# Side-chain changes in a minibinder modelled against a Desulfovibrionaceae methyltransferase

Target, methylated-DNA--protein-cysteine methyltransferase (possibly a single domain): MKRETITAGPLALTLEWEDGEIGALELGWSKGLRTSAALSDTARSLKQALERYVRGEAVRWPELPLALGRVSPFTRQVLEVLTREVPQGATLTYGELAARCGRPKAARAVGRAMAANRWPLVLPCHRVLGANGALTGYSNPAGLDLKRFLLELEGAL

Starting binder, 88 residues: MSDRSARRRRRRQERLAAEVARLEAEYEAGSDHSPEERRAFRRAMFMAEMQLKNPQEPGDPESREAYEFFERHFERYLREYQRLLRRR

Co-folded model of the target and the binder:
């Protein structure tokens, strides 16, 4: 498994490559990490976008060869709807996202789909909130501080 | 690592914590805040919290860059809050 790490400000992303696709992105804090010495064109593009993002700019992430076959069809659908319909600076609840997927009673299943997201930040699961805007359910190892940081940076809180 | 460096880092964190405490006291005393004022203050306090949780580490440029990022944003959001208060 080939790994590339990029940093920008307090954030780090590690790309985990699998057979020409990105099997996962690890999002976390940059402390204790360094940008890899040699970066693929994909990682270089993503680093430039990440630098703009931490400056507070609205960002369109580069097209990435995400290994979407690694998640269930339902998880893929939810992530695609989320990415298409909830831009930087916006949020919605798990129930609202379920409704947008044509499954208005499936909020818990949407929560499981968010936990199954292998590509945080780029597929913006941090923008999905609990009832009344509760910051819950972020399974990233950096925890709710990271979710809050992303939302604050995006101006969504 | 030197004891002098550790003492400087500790004193910096102590000063920040004291400043945060003063700002929180002033905020609580002024109990009639608009949604915009509340948001700006909350953002500032979060960035200060991130500074407190992530002190600069000797020999780690990324920790320095992260700390300076949180510091700049704390100052930016605090200025925004203060600007909103002046409009009262």
């Amino acid at each position: 498994m080939k790994r590339e790490t990029i940093t920008a400000g307090p954030l780090a992303l590690t790309l985990e490559w699998e057979d020409g696709e990105i099997g996962a992105l690890e999002l976390g804090w940059s402390k204790g990490l360094r940008t890899s010495a040699a970066l693929s064109d994909t990682a270089r593009s993503l680093k430039q976008a990440l630098e703009r993002y931490v400056r507070g700019e609205a960002v369109r992430w580069p097209e990435l060869p995400l290994a979407l076959g690694r998640v269930s069809p339902f998880t893929r659908q939810v992530l695609e709807v989320l990415t298409r319909e909830v831009p930087q600076g916006a949020t919605l609840t798990y129930g609202e996202l379920a409704a947008r997927c044509g499954r208005p009673k499936a909020a818990r299943a949407v929560g499981r789909a968010m936990a199954a997201n292998r590509w945080p930040l780029v597929l913006p699961c941090h923008r999905v909130l609990g009832a009344n805007g509760a910051l819950t359910g972020y399974s990233n190892p950096a925890g709710l501080d990271l979710k809050r940081f992303l939302l604050e940076l995006e101006g969504a809180l | 690592m030197s004891d002098r460096s550790a003492r400087r880092r500790r004193r910096r964190q102590e000063r920040l914590a004291a400043e945060v405490a003063r700002l929180e006291a002033e905020y609580e005393a002024g109990s009639d805040h608009s949604p915009e004022e509340r948001r700006a203050f909350r953002r500032a306090m979060f960035m200060a919290e991130m500074q407190l949780k992530n002190p600069q580490e000797p020999g780690d440029p990324e920790s320095r860059e992260a700390y300076e990022f949180f510091e700049r944003h704390f100052e930016r959001y605090l200025r925004e809050y203060q600007r909103l208060l002046r409009r009262r």

The target site combined a helical surface (D145, R148, F149, E152, V54), strand residues T7 and W29, and loops including P10, S30 to L33, and L157. The binder's second helix lay along the helical surface and reached W29, while its third helix covered P10. All structures and binding outcomes here came from computation, and none was measured.

Each trial mutated the baseline, meaning the best binder up to that point.

## 1. Binder positions 46 and 50

With F46→V and M50→Y, the binder was predicted to bind far less avidly. In the second helix, F46 had packed against target R148, F149 and E152, and M50 against target W29. The variant could not be placed reliably. Valine may have left a gap, or tyrosine may have crowded W29.

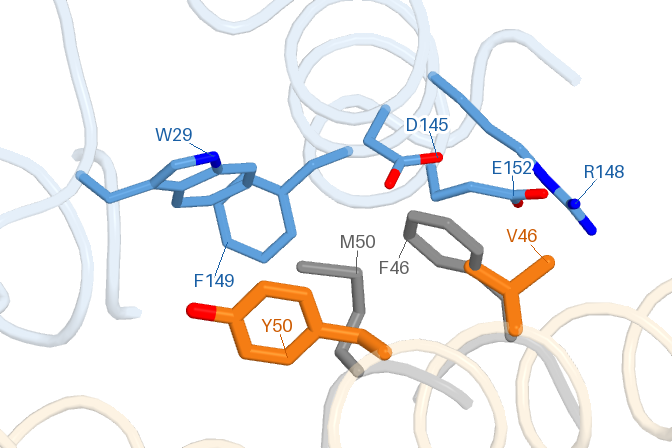
F46→V and M50→Y laid onto the earlier pose near target W29, R148, F149 and E152, with old side chains gray, new ones orange and target residues blue. In every panel, a dashed line is a polar contact in that particular model; the text counts only contacts that most of the models share.

## 2. Binder positions 46 and 69

Versus the baseline, the F46→L, F69→W variant was probably a much weaker binder. No dependable pose emerged. F69, in the third helix, had rested on target P10, V54 and F149. Both mutations kept hydrophobic character, which suggested that shape mattered at one or both positions.

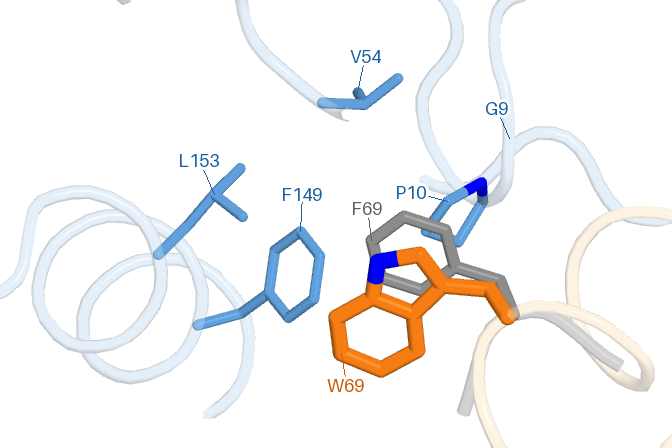
F69→W laid onto the earlier pose near target P10, V54 and F149.

## 3. Binder positions 39 and 49

For R39→W with E49→N, predicted affinity was far lower. R39 had leaned on target L157, and E49 had sat near the like-charged target D145. Asparagine should have eased that repulsion, yet the binding mode became uncertain, and the earlier contacts did not explain why.

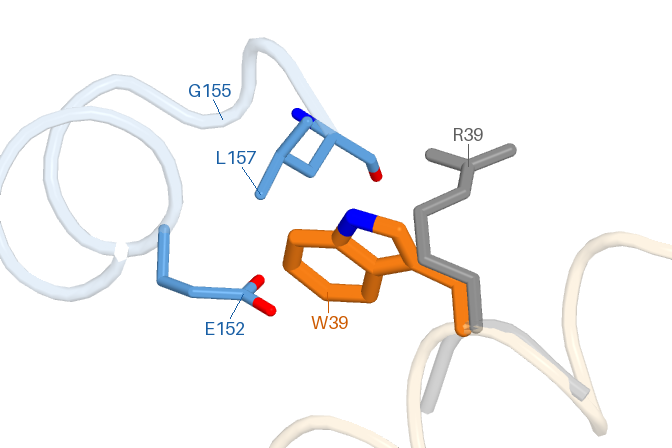
R39→W laid onto the earlier pose near target E152, G155 and L157.

## 4. Binder positions 46 and 55

As for F46→R and P55→I, the binder ended up binding much worse in the model. It had no convincing placement. Arginine put a positive charge where the ring had met target R148 and F149, plausibly a poor match. Loop residue P55 had made no lasting contact but may have shaped the backbone.

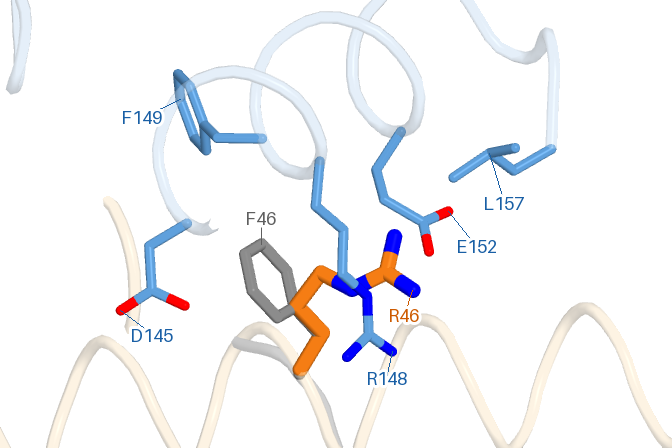
F46→R laid onto the earlier pose near target R148, F149 and E152.

## 5. Binder positions 39 and 50

R39→K and M50→L gave what was likely a better binder than the baseline. K39 only grazed target G155 and L157. Whereas methionine had packed on target W29 alone, L50 also reached D145 and F149. Branched leucine may have filled that space better, although its effect was not isolated. Both mutations were carried forward.

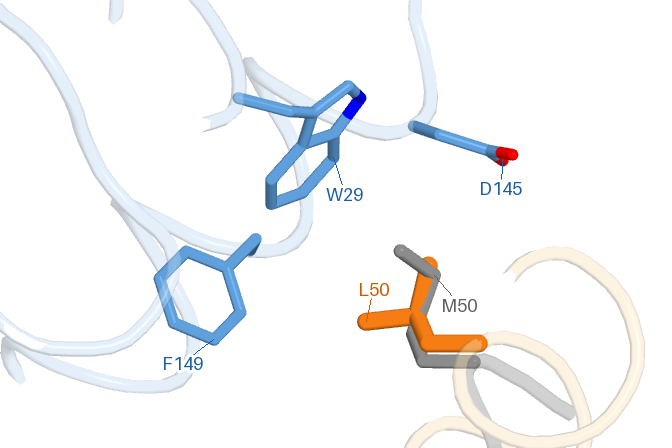
M50→L beside target W29, D145 and F149.

## 6. Binder positions 4 and 66

With R4→E and A66→M, the binder was predicted to bind more avidly. Position 4, in the first helix, stayed off the interface. In the third helix, A66 had touched only target P10, while the longer, flexible methionine added W29 and K31, a plausible source of the gain. Binder N54 also acquired a hydrogen bond to target K31. This variant became the baseline.

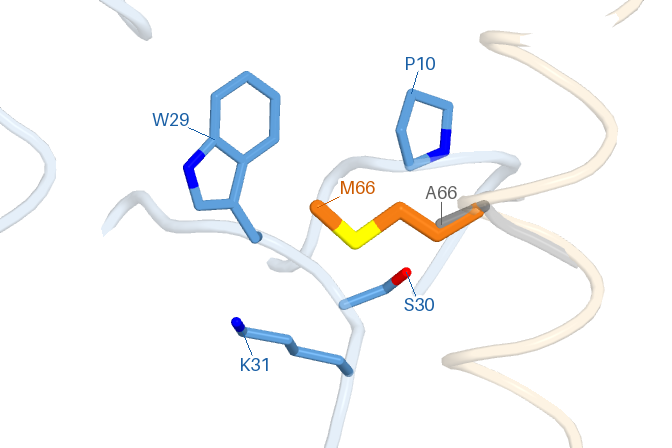
A66→M beside target P10, W29 and K31.

## 7. Binder positions 43 and 50

Against this baseline, the R43→Y, L50→M variant was probably far weaker. R43, in the second helix, had formed a salt bridge and a backbone hydrogen bond with target E152; tyrosine kept only the packing. M50 touched the same target residues as leucine now did, W29 and D145. Binder N54 lost its bond to target K31, though binder E57 gained a salt bridge there.

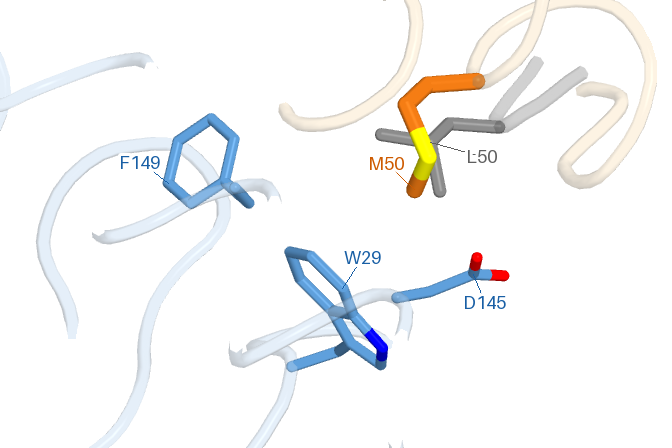
L50→M beside target W29, D145 and F149.

## 8. Binder positions 43 and 50

For R43→F with L50→P, computed affinity was much lower. The pose was unresolved. Phenylalanine could not supply arginine's polar bonds to target E152, and proline may have distorted the second helix where it met target W29.

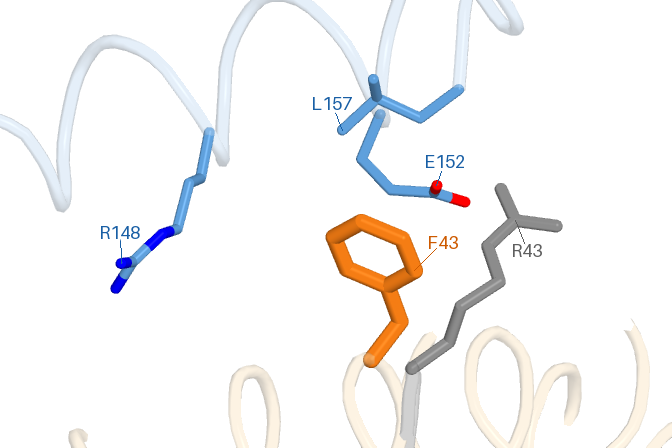
R43→F near target R148, E152 and L157.

## 9. Binder positions 43 and 53

As for R43→Y and K53→E, predicted binding ended up far worse. Y43 again merely packed on target E152. At the end of the second helix, the salt bridge from K53 to target D145 gave way to two neighbouring negative charges, and binder L50 left target W29. Removing both cations from this acidic surface probably contributed.

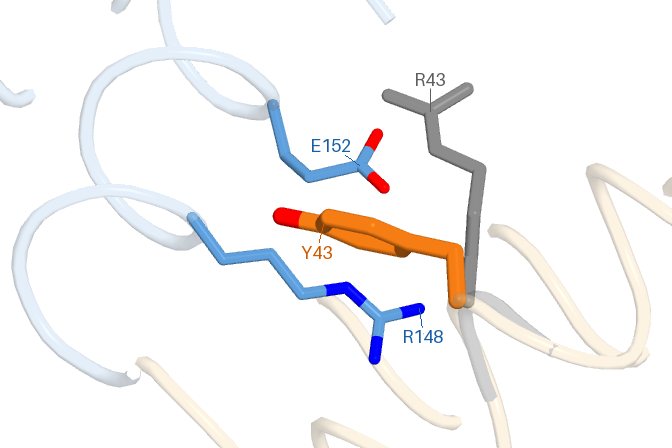
R43→Y near target R148 and E152.

## 10. Binder positions 43 and 54

R43→F and N54→P made a likely much poorer binder. The model settled on no clear arrangement. Neither new side chain could donate the hydrogen bonds previously made to target E152 and K31, and proline would also have constrained the binder's loop.

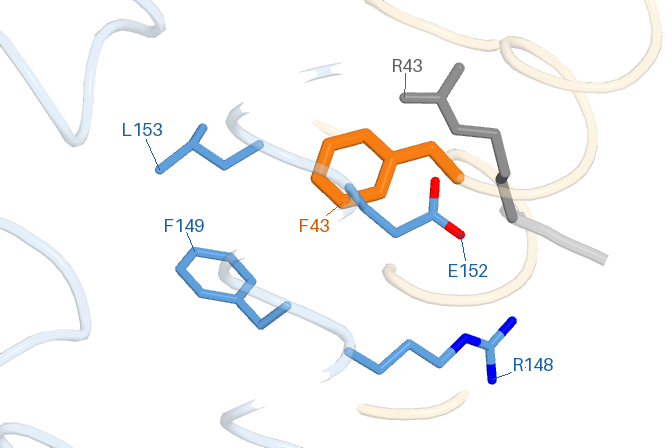
R43→F near target R148, F149 and E152.

## 11. Binder positions 63 and 70

With S63→Y and F70→I, the binder was expected to bind far less avidly. Both lay in the third helix. S63 had only brushed target K31, but F70 had packed against target P10, W29 and F149. Neither replacement held a contact, suggesting that isoleucine lacked the ring's reach. The bond from binder N54 to target K31 also disappeared.

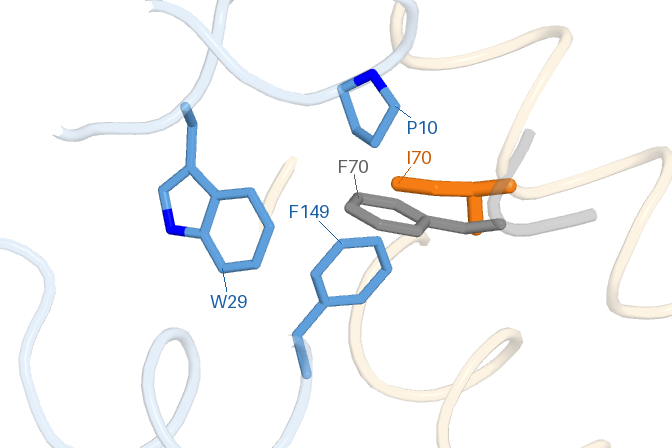
F70→I near target P10, W29 and F149.

## 12. Binder positions 42 and 46

Relative to the baseline, the R42→E, F46→W variant was probably the weaker binder. The charge reversal in the second helix removed a repulsion with target R148 but formed no salt bridge. W46 retained target D145 and R148 while losing F149 and E152. Binder L50 and F69 each shed a contact too, as though the larger ring had shifted the fit.

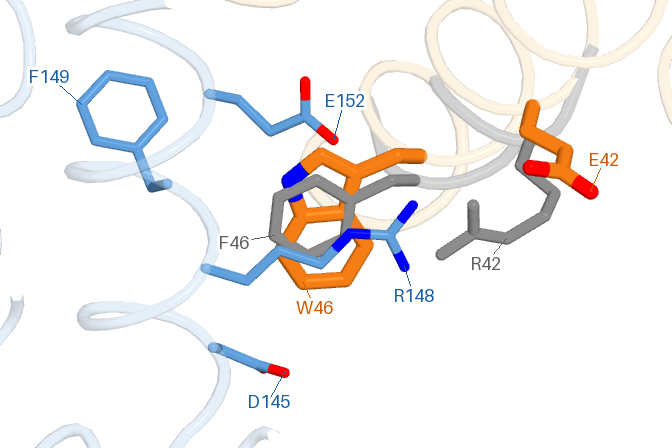
R42→E and F46→W near target D145, R148, F149 and E152.

## 13. Binder positions 53 and 66

For K53→T with M66→Q, modelled affinity was far lower. The short, neutral threonine gave up the salt bridge to target D145. Q66 stayed on target P10 and hydrogen-bonded to the backbone of S30 and K31, but no longer packed on W29 or K31. The new bonds apparently did not offset these losses.

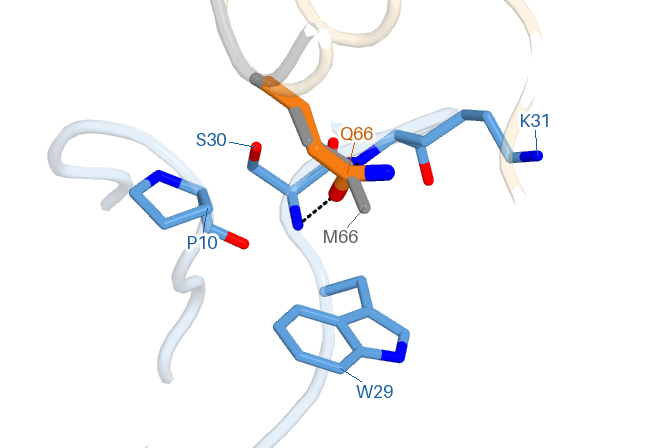
M66→Q beside target P10, W29, S30 and K31.

## 14. Binder positions 46 and 63

As for F46→W and S63→W, the binder ended up with worse predicted binding. W63 packed on target K31 and G32, covering more than serine had. However, W46 again missed target F149, and binder L50 again left target D145, consistent with tryptophan fitting position 46 poorly.

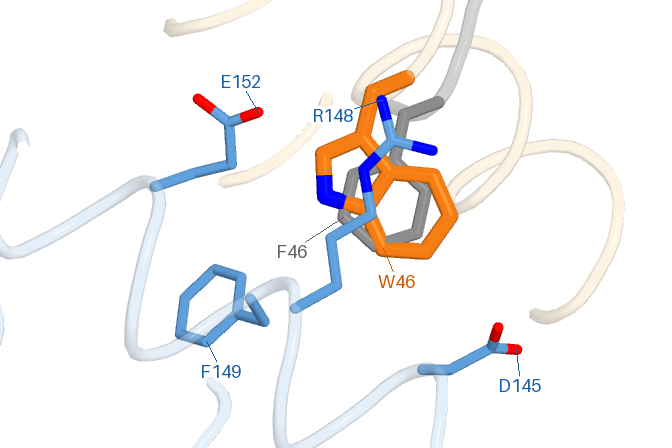
F46→W near target D145, R148, F149 and E152.

## 15. Binder positions 42 and 63

R42→K and S63→K yielded a likely poorer binder. K42 scarcely reached target R148, while K63 lay against target K31, another cation. Binder D60 lost its hydrogen bond to the backbone of target G32, and binder E62 left target T7, so this edge of the interface may have been disturbed.

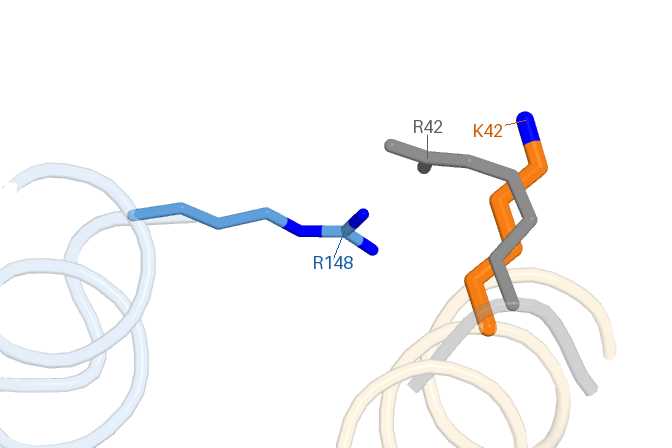
R42→K near target R148.

## 16. Binder positions 43 and 54

With R43→E and N54→F, the binder was predicted to bind less avidly. E43 placed a like charge next to target E152, arginine's former partner. F54 packed on target W29 but could not hydrogen-bond to target K31. A new salt bridge between binder E57 and that lysine seemingly failed to compensate.

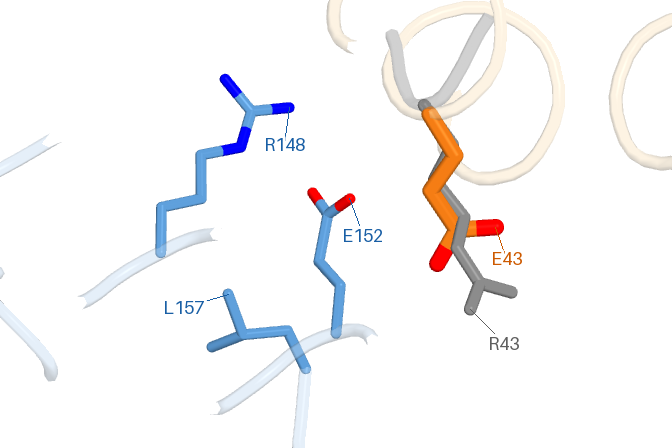
R43→E near target R148, E152 and L157.

## 17. Binder positions 53 and 69

Compared with the baseline, the K53→R, F69→Y variant was probably weaker. R53 preserved the salt bridge to target D145. Y69 kept the ring's packing and added a hydrogen bond to the backbone of target V54. Apart from a lost bond between binder N54 and target K31, the contacts offered little explanation.

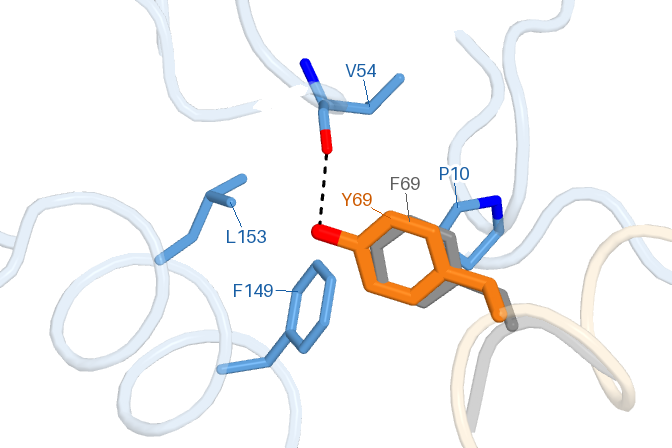
F69→Y beside target P10, V54 and F149.

## 18. Binder positions 54 and 62

For N54→H with E62→Q, predicted affinity was higher. Histidine, both aromatic and polar, kept the hydrogen bond to target K31 and added packing on W29. In the third helix, Q62 retained packing on target T7 and S30, reached K31, and hydrogen-bonded to S30 and the G9 backbone; unlike glutamate, its amide can donate such bonds. Binder R43 lost its salt bridge to target E152 and replaced binder K39 in bonding to the target L157 backbone. Both mutations were kept, their separate contributions unknown.

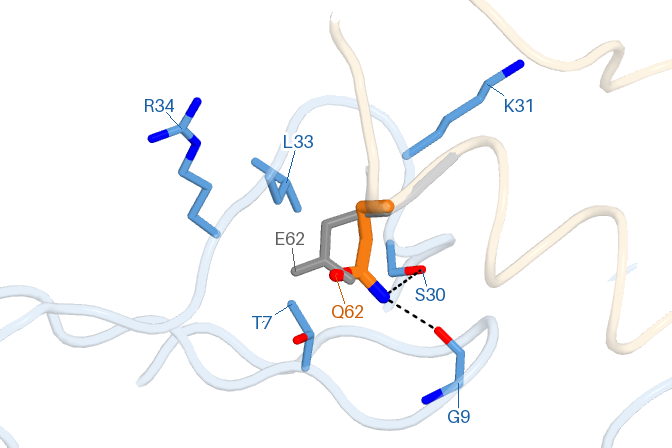
E62→Q beside target T7, G9, S30 and K31.

## Final design and site preferences

The best design overall carried R4→E, R39→K, M50→L, N54→H, E62→Q and A66→M. It was predicted to bind far better than the starting binder, with a confidently modelled interface.

Final binder: MSDESARRRRRRQERLAAEVARLEAEYEAGSDHSPEERKAFRRAMFMAELQLKHPQEPGDPQSREMYEFFERHFERYLREYQRLLRRR

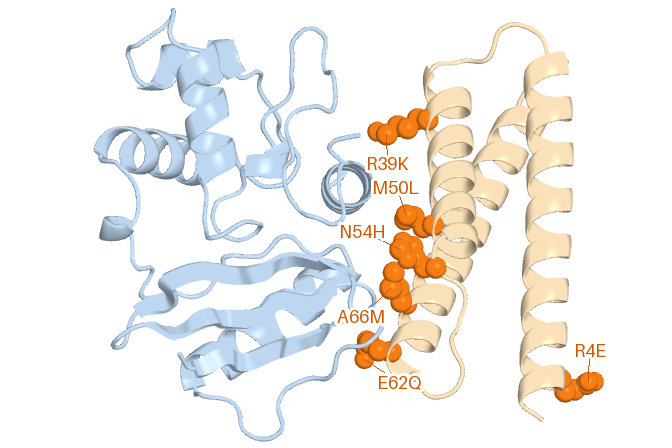
The final complex, with the target pale blue, the binder pale orange and side chains differing from the start shown as orange spheres.

Because mutations came in pairs, preferences at single positions remained inferences. The predictions favored a hydrophobic core over target P10, W29 and F149: phenylalanine at binder positions 46, 69 and 70, leucine at 50, and methionine at 47 and 66. Around it, they favored binder K53 opposite target D145 and arginine at 43, although the latter's salt bridge to target E152 appeared dispensable. Along target G9 and W29 to G32, they favored hydrogen-bonding side chains, namely binder H54, D60 and Q62.

The predictions argued against variants that replaced any of the three phenylalanines, put aromatic or acidic residues at binder position 43, removed the positive charge at 53, or introduced proline at 50 or 54.